Biochemist: The target is D-alanine--poly(phosphoribitol) ligase subunit 2 from Actinomycetes: MTTSSNRPAPESTGDPGTVQTDLLRFLEKRTGRVWATDADVFGTGGLSSLFAMELVVHLERTYGISVRGADLRMENFRTVLQMAALVERLRPPASGGPGA

The starting antibody Fv, numbered sequentially along each chain, is: VH: EVQLVESGGGLVQPGGSLRLSCAASGFTSGFIAIHWVRQAPGKGLEWVASIMVFLDLPSYADSVKGRFTISADTSKNTAYLQMNSLRAEDTAVYYCARLDFTEIRIGGELGLELKNYWGQGTLVTVSS VL: DIQMTQSPSSLSASVGDRVTITCRASQSIVNYLAWYQQKPGKAPKLLIYSASTLQSGVPSRFSGSRSGTDFTLTISSLQPEDFATYYCQQILSDPLTFGQGTKVEIK

Predicted complex (target, then binder):
Amino acid sequence: MTTSSNRPAPESTGDPGTVQTDLLRFLEKRTGRVWATDADVFGTGGLSSLFAMELVVHLERTYGISVRGADLRMENFRTVLQMAALVERLRPPASGGPGA
Amino acid sequence: EVQLVESGGGLVQPGGSLRLSCAASGFTSGFIAIHWVRQAPGKGLEWVASIMVFLDLPSYADSVKGRFTISADTSKNTAYLQMNSLRAEDTAVYYCARLDFTEIRIGGELGLELKNYWGQGTLVTVSS
Amino acid sequence: DIQMTQSPSSLSASVGDRVTITCRASQSIVNYLAWYQQKPGKAPKLLIYSASTLQSGVPSRFSGSRSGTDFTLTISSLQPEDFATYYCQQILSDPLTFGQGTKVEIK
């Protein structure tokens, strides 16, 4: 069952909603499950802590960030909301994102 | 070439403790998981615990939660399994296994390749 | 917990036979399934990961496939050195459960 809602108006690059949408899509593709943005990915009945490595690699490659030191901790990867916040904190300012 | 050596097994009475070590000959990537897998005599494989080394993120089988603690010391290339409140059903050969994750392209998409290494096992016997 | 039901528990076959071992997950694990070979007195050896990706150095007579929650390990032409016990393991969700094992005996 695909439970994705109807898409609202397109969002610009760098919008946290766009990162959240992309992460939800990634998780659904890789896990075969639909996730809420505030769901604990590693909670009871959730994914193995080993899946955290796929998340780190995905975030670094997709958003051009480097997750190191104090940012490499579980609370930054527990939910889509937290991952999106991490991405926004670490990525360089967008140089523009018109016309999406 | 990665080699793993387990140590610390032996005979212990019920309620006792042991600390297993898994010494690696080197780390060749930054994405490393260490597993402990056990095999009771004549039985199949049972996952016990894992740790994502650089995240310091352990996980445990329900049968060992609260009794066993997995940890890793990256400065010594060594993982540990502290086993407390041991029971007869904990009697097994304990294997250390290491998974190294390397980024590769699979069919034009980015993916992760696993390299998997095992030690030869260390016997833990819990008996009166 | 995800249960892995492996069948058969044992089989006997002749050199050259095609051997098929199956593993069924109690819920979807996508392709997060590994196959291991273990010979008596030795540690397990990874054969296949991601359901169908052959580990480096493993002979091409080994292959893996997935249909939904059913996974298959196939040995296309059994060799004497393939006498071993084979295990599947799901690695999507903790606990990282193994199947019960399939002992392959050469007649």
């Amino acid at each position: 069952m695909t439970t994705s809602s109807n898409r609202p108006a397109p969002e610009s690059t760098g919008d946290p909603g766009t990162v959240q949408t992309d992460l939800l899509r990634f998780l659904e593709k890789r896990t075969g499950r639909v996730w809420a943005t505030d769901a604990d990915v590693f909670g009871t009945g959730g994914l193995s802590s080993l899946f955290a490595m796929e998340l780190v690699v995905h975030l670094e490659r997709t958003y051009g960030i480097s997750v190191r030191g104090a940012d490499l901790r579980m609370e930054n990867f527990r939910t889509v909301l937290q991952m999106a916040a991490l991405v926004e904190r670490l990525r360089p300012p967008a140089s523009g994102g018109p016309g999406a | 070439e990665v080699q793993l050596v387990e140590s610390g097994g032996g005979l212990v009475q019920p309620g006792g403790s042991l600390r297993l070590s898994c010494a690696a000959s080197g780390f060749t990537s930054g994405f490393i998981a260490i597993h402990w897998v056990r095999q009771a005599p004549g039985k199949g494989l049972e996952w016990v615990a894992s740790i994502m080394v650089f995240l310091d993120l352990p996980s445990y089988a329900d049968s060992v939660k609260g009794r066993f603690t997995i940890s890793a010391d990256t400065s010594k290339n060594t993982a540990y399994l502290q086993m407390n409140s041991l029971r007869a059903e904990d009697t097994a050969v304990y294997y250390c296994a290491r998974l190294d994750f390397t980024e590769i392209r699979i069919g034009g998409e980015l993916g992760l390749e696993l390299k998997n290494y095992w030690g030869q096992g260390t016997l833990v016997t819990v008996s009166s | 917990d995800i249960q892995m039901t492996q069948s058969p528990s044992s089989l006997s076959a002749s050199v050259g036979d095609r051997v098929t071992i199956t593993c069924r997950a109690s819920q979807s694990i996508v392709n997060y399934l590994a196959w291991y070979q273990q010979k008596p007195g030795k540690a397990p050896k990874l054969l296949i990961y991601s359901a169908s990706t052959l580990q480096s150095g493993v002979p091409s007579r080994f292959s893996g496939s997935r249909s939904g929650t059913d996974f298959t390990l196939t040995i296309s032409s059994l060799q004497p050195e393939d006498f071993a016990t084979y295990y599947c393991q799901q690695i999507l969700s903790d606990p990282l459960t193994f199947g019960q094992g399939t002992k392959v005996e050469i007649k």

Structural biologist: Every structure and binding effect discussed here is computed, not measured.

Biochemist: The first design has F to V at position 31 of VH. What does that do?

Structural biologist: F31, in CDR-H1, rests against target M53 and V56. With valine, the modelled interaction gets weaker. It reaches the same residues, but VH M52 loses target L50, so a small branched side chain may support this hydrophobic patch less well.

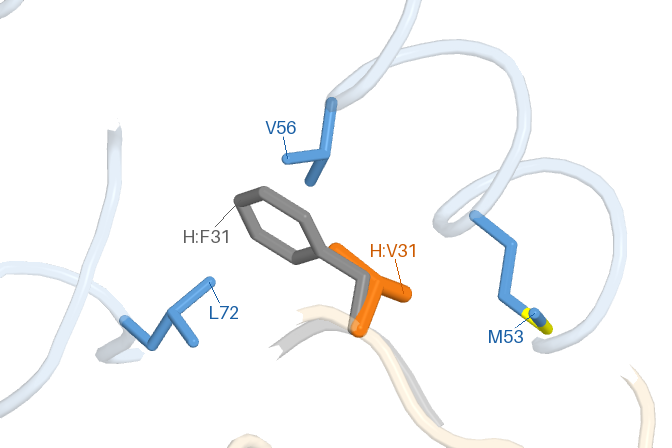
VH F to V at position 31 near target M53, V56 and L72, with the old side chain gray, the new one orange and target residues blue. In every panel, a dashed line is a polar contact in that particular model; the text follows the consensus of the predictions, so the two can differ.

Biochemist: What about F to T at position 54 of VH?

Structural biologist: F54, in CDR-H2, only grazes target L72. Predicted binding is essentially unchanged. Threonine settles against L72 while VH L112 loses target V57, perhaps an even trade.

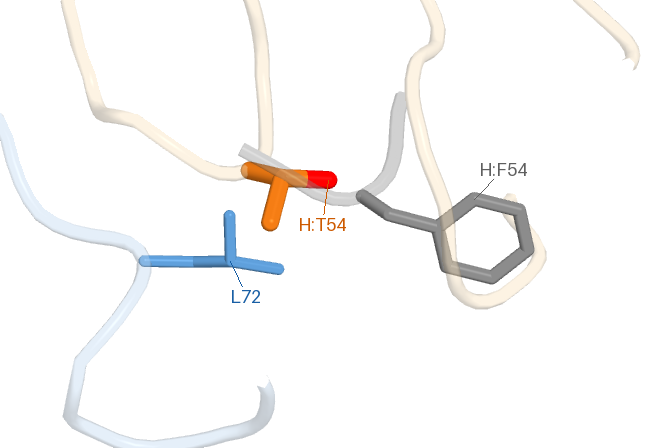
VH F to T at position 54, beside target L72.

Biochemist: And L to I at position 112 of VH?

Structural biologist: L112, in CDR-H3, lies against target V57. Predicted affinity holds about level. Isoleucine keeps that contact, as suits a similarly sized hydrophobic residue.

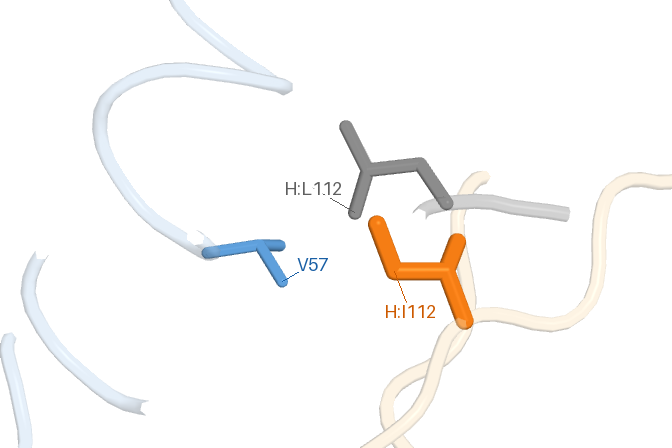
VH L to I at position 112, beside target V57.

Biochemist: How does F to Y at position 54 of VH fare?

Structural biologist: This again replaces the ring that skims target L72, and the modelled interaction stays much the same. Tyrosine meets L72 and VH F101 gains target L50, but VH L112 loses V57. Position 54 seems tolerant of both small and aromatic residues.

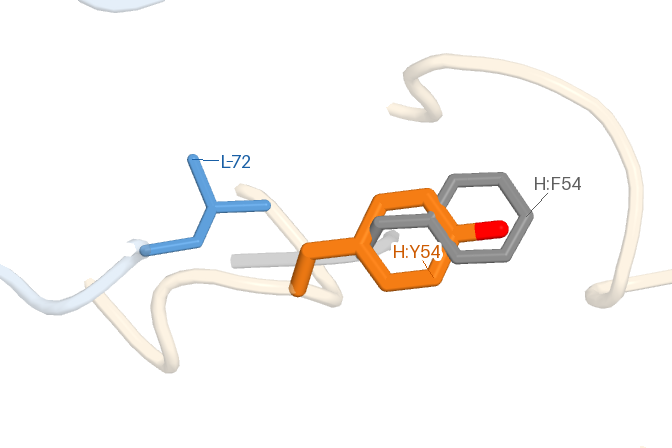
VH F to Y at position 54, beside target L72.

Biochemist: Next come two VL mutations, Y to V at position 32 and L to K at position 96.

Structural biologist: Y32, in CDR-L1, leans on target F51 and E54 and hydrogen-bonds to E54. L96 only brushes target S48 and L50. Predicted affinity decreases sharply, and the complex cannot be modelled reliably. Losing the tyrosine or placing a charge near L50 could be responsible.

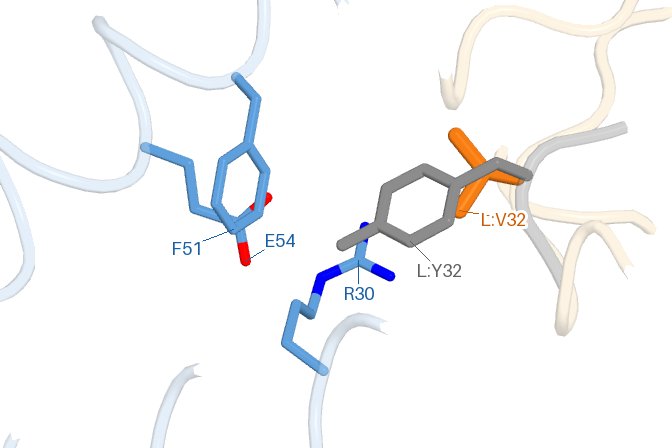
VL Y to V at position 32, with target R30, F51 and E54.

Biochemist: What happens with S to H at position 93 of VL?

Structural biologist: S93, in CDR-L3, hydrogen-bonds to the backbone of target G46. There is no real change in predicted binding. Histidine preserves that bond, and the VL I91 backbone adds one to target S48, apparently without benefit.

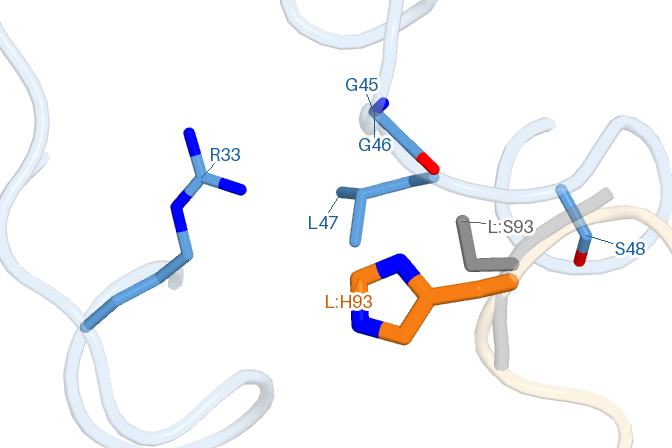
VL S to H at position 93, with target R33 and G45 through S48.

Biochemist: Suppose VL takes Y to V at position 32, S to A at position 93 and D to E at position 94.

Structural biologist: Y32 contacts target F51 and E54, S93 bonds to G46, and D94 sits against S48. The modelled interaction gets much weaker, with no dependable binding arrangement. Valine at 32 recurs, which makes it a suspect, but it never appears alone.

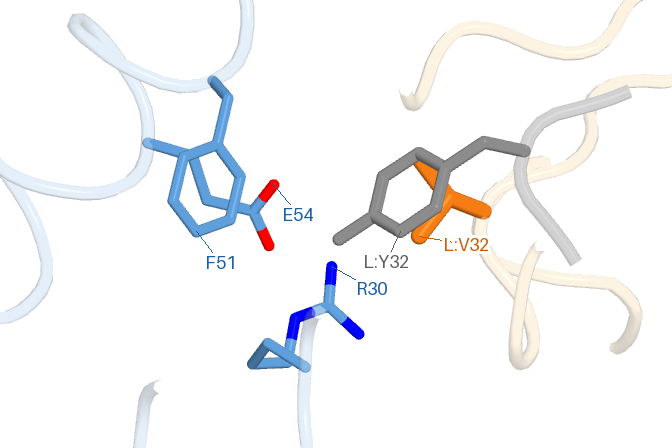
VL Y to V at position 32, with target R30, F51 and E54.

Biochemist: Now VH has L to V at position 55 and L to P at position 112, and VL has L to Y at position 96.

Structural biologist: VH L55 touches target L72, VH L112 touches V57, and VL L96 is at the fringe of S48 and L50. Predicted binding is greatly reduced, and the antibody's placement becomes uncertain. Proline might distort CDR-H3 or tyrosine might crowd the interface, but the effects cannot be separated.

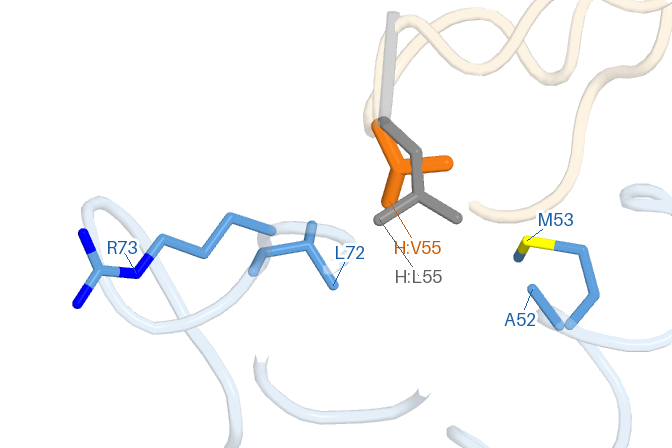
VH L to V at position 55, with target A52, M53, L72 and R73.

Biochemist: And L to M at position 110 of VH?

Structural biologist: L110 makes only glancing contact with target R61. Predicted affinity hardly moves. Methionine finds no consistent partner, so this position probably contributes little at this stage.

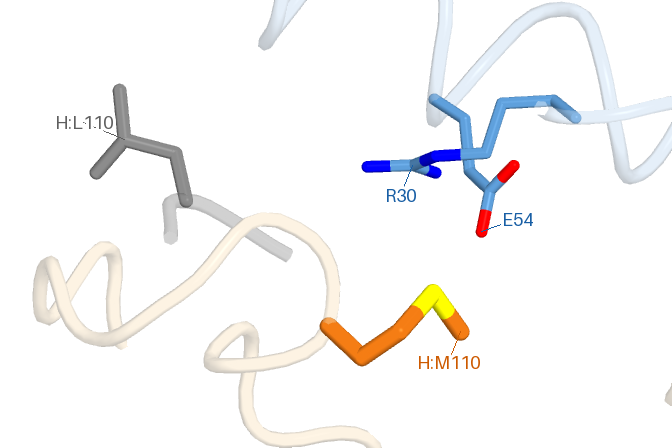
VH L to M at position 110, with target R30 and E54.

Biochemist: What of F to R at position 31 with E to K at position 103, both in VH?

Structural biologist: F31 covers target M53 and V56, while E103, in CDR-H3, is just within reach of V57. Predicted binding stays about where it is. Both new residues form salt bridges with target E60, and R31 keeps M53 but loses V56. The charge pairing may merely offset the lost ring.

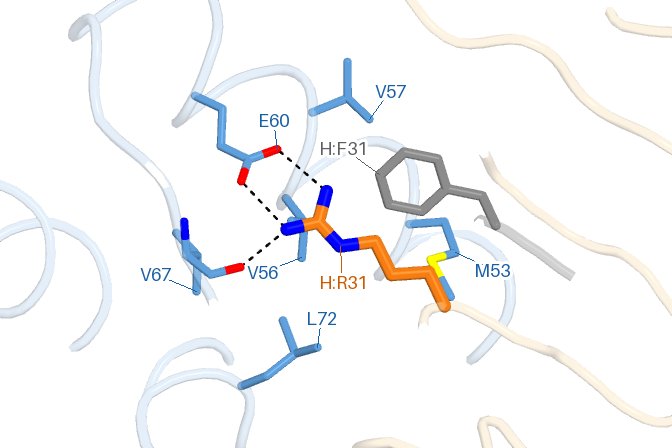
VH F to R at position 31, with target M53, V56, V57, E60, V67 and L72.

Biochemist: Take L to D at position 57 and E to M at position 103 in VH, plus I to D at position 91 in VL.

Structural biologist: VH L57 rests on target S49 and M74. VH E103 scarcely meets V57, and VL I91 scarcely meets S48. Predicted affinity decreases steeply, leaving no trustworthy model of the complex. Burying aspartates in place of hydrophobic residues is a plausible cost, though no mutation is isolated.

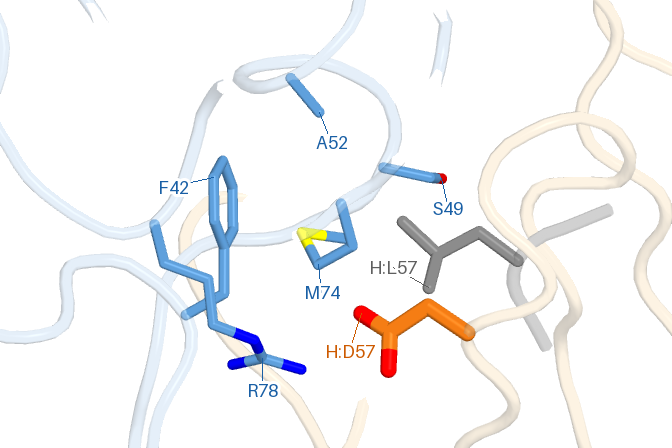
VH L to D at position 57, with target F42, S49, A52, M74 and R78.

Biochemist: How about E to R at position 103 of VH alone?

Structural biologist: The glutamate has only that marginal contact with target V57. Predicted binding is improved, and this design becomes the current lead. Arginine lies along target M53, V57 and E60, forms a salt bridge with E60 and hydrogen-bonds to the V67 backbone. A long, positive side chain probably suits this acidic spot, even though VH M52 loses M53.

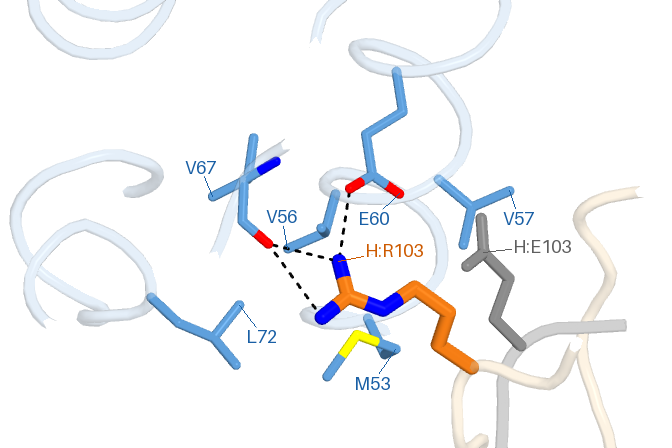
VH E to R at position 103, with target M53, V56, V57, E60, V67 and L72.

Biochemist: On that lead, VH takes F to L at position 31, and VL takes Y to N at position 32 and L to G at position 92.

Structural biologist: VH F31 now contacts target M53 and L72. VL Y32 hydrogen-bonds to R30 and lies against R30, F51 and E54, while VL L92 pairs backbone to backbone with S48. The modelled interaction is about as strong as before, so the lead stands. L31 has no lasting contact, but N32 bonds to target R30, including its backbone, and G92 keeps the S48 bond, which needs no side chain. New contacts from VH F54 to target A52 and VL V30 to T31 may compensate for lost packing.

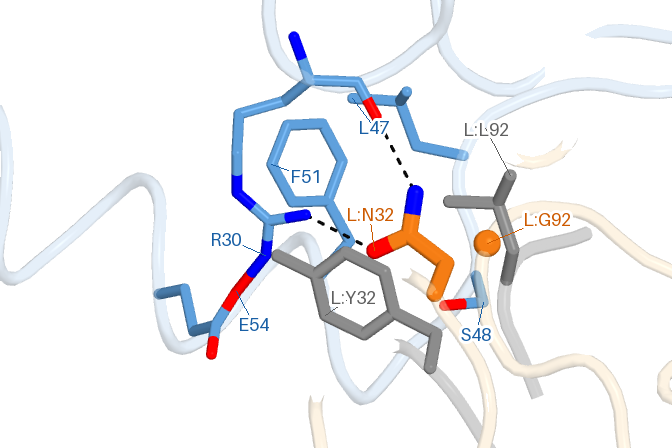
VL L to G at position 92 and Y to N at position 32, with target R30, L47, S48, F51 and E54.

Biochemist: What does F to R at position 31 of VH do in the current lead?

Structural biologist: It removes the ring from target M53 and L72, and predicted affinity decreases. R31 keeps M53 and bonds to E60 and the V67 backbone, while VL D94 loses a hydrogen bond to target S48. VH R103 already serves E60 and V67, so a second arginine may duplicate its role while giving up L72.

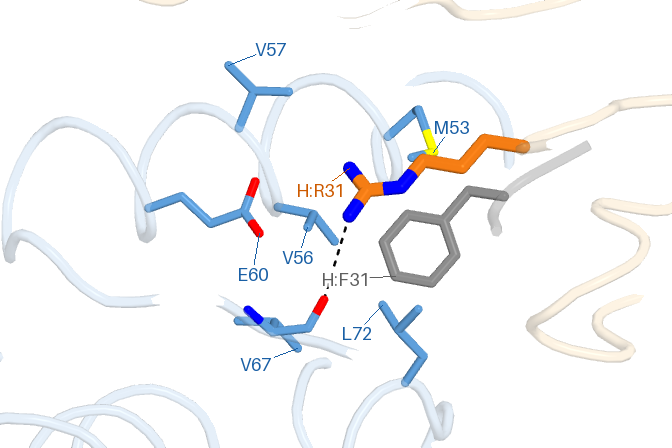
VH F to R at position 31, with target M53, V56, V57, E60, V67 and L72.

Biochemist: Consider L to F at position 57 of VH with Y to W at position 32 of VL.

Structural biologist: VH L57 touches target F42, S49 and M74, and VL Y32 spans R30, F51 and E54. The modelled interaction gets much stronger, making this the current lead. F57 keeps S49 and M74. W32 covers the same residues as tyrosine and hydrogen-bonds to the R30 backbone. Nearby in VL, V30 gains target T31, N31 bonds to R30 and S93 bonds to R33. The larger rings may seat the loops better, but neither earns the credit alone.

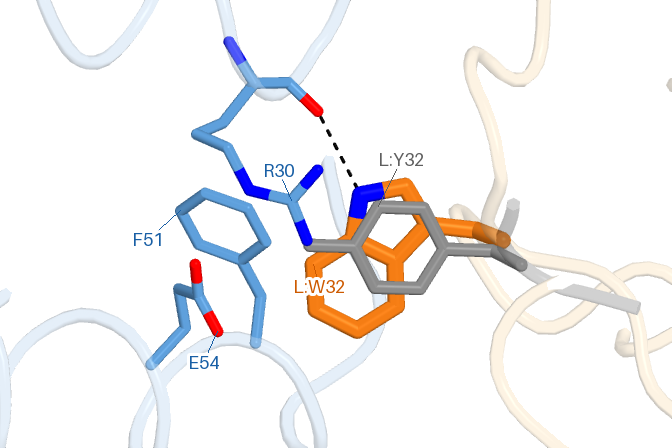
VL Y to W at position 32, with target R30, F51 and E54.

Biochemist: Then VH takes L to F at position 55 and L to E at position 99, and VL takes D to L at position 94.

Structural biologist: VH L55 lies against target R73 and M74, VH L99 against L50, and VL D94 against S48. Predicted affinity increases, and the current lead takes on all three. F55 nestles among target F42, L72, R73, M74 and F77, while VH M52 and F57 also gain F42. E99 hydrogen-bonds to target S49, and L94 pairs backbone to backbone with G46. Filling that largely hydrophobic patch is an attractive explanation, though the mutations come together.

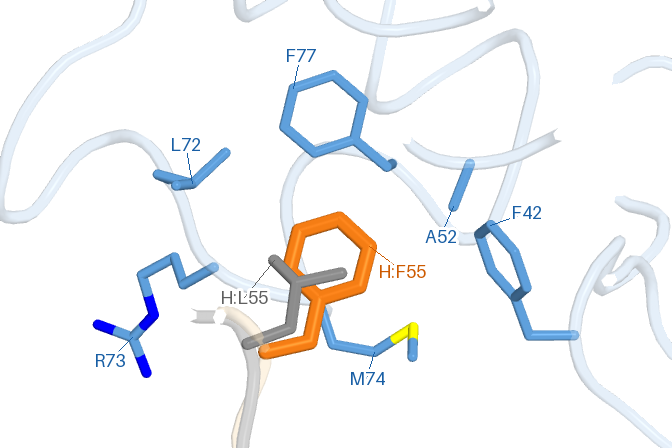
VH L to F at position 55, with target F42, A52, L72, R73, M74 and F77.

Biochemist: What about R to E at position 103 and L to P at position 112 in VH, with Y to F at position 49 in VL?

Structural biologist: VH R103 bonds to target E60 and V67, though it sits near the like-charged R68. VH L112 contacts M53, E54 and V57, and the framework residue VL Y49 grazes L50. Predicted binding is reduced, so the lead is kept. None of the replacements holds a stable contact, and VH L110 loses target V57, E60 and R61. VH R105 picks up the E60 salt bridge, but that seemingly cannot offset the wider loss of CDR-H3 contacts.

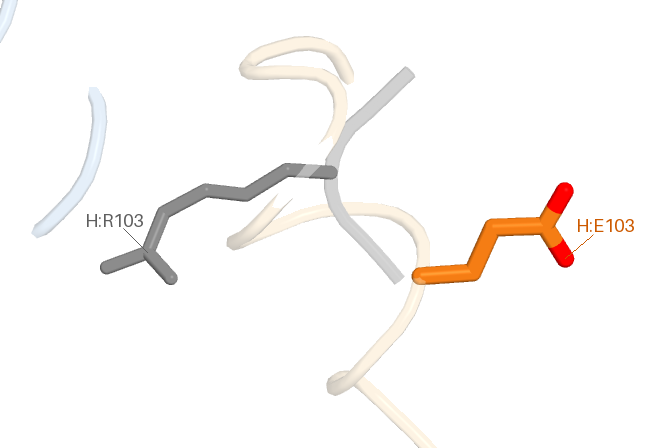
VH R to E at position 103, with no target residue near enough to draw.

Biochemist: Which design is best overall?

Structural biologist: The current lead, with VH F55, F57, E99 and R103 and VL W32 and L94. Its predicted binding is greatly improved over the start, and its interface is modelled with confidence: VH: EVQLVESGGGLVQPGGSLRLSCAASGFTSGFIAIHWVRQAPGKGLEWVASIMVFFDFPSYADSVKGRFTISADTSKNTAYLQMNSLRAEDTAVYYCAREDFTRIRIGGELGLELKNYWGQGTLVTVSS VL: DIQMTQSPSSLSASVGDRVTITCRASQSIVNWLAWYQQKPGKAPKLLIYSASTLQSGVPSRFSGSRSGTDFTLTISSLQPEDFATYYCQQILSLPLTFGQGTKVEIK

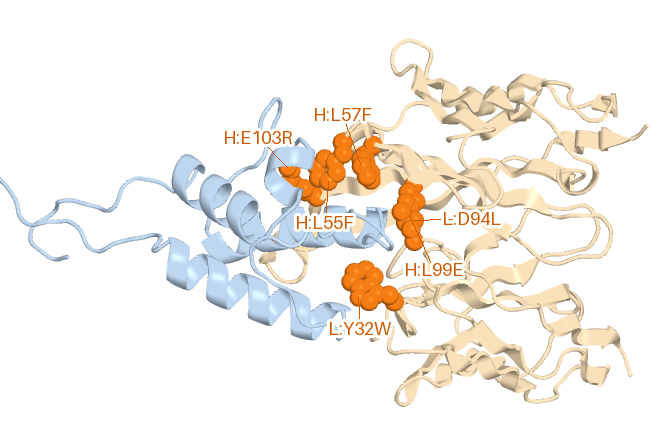
The final complex, with the target pale blue, the binder pale orange and side chains that differ from the start as orange spheres.

Biochemist: So what does this target want from a binder?

Structural biologist: The predictions favor aromatic residues at VH 55 and 57 against the patch around target F42 and M74, and hydrophobic ones at VH 31, 101 and 112 along the M53 helix. They favor arginine at VH 103 facing target E60, the only gain traced to a single mutation. Tryptophan at VL 32 suits target R30, F51 and E54, although asparagine is tolerated in one combination. CDR-L3 backbone hydrogen bonds to target G46 and S48, and VH E99 bonding to S49, complete the interface.

They disfavor valine at VH 31, or arginine there alongside R103. Valine at VL 32, proline at VH 112, and aspartate at VH 57 or VL 91 also warrant caution, though each appears only alongside other mutations.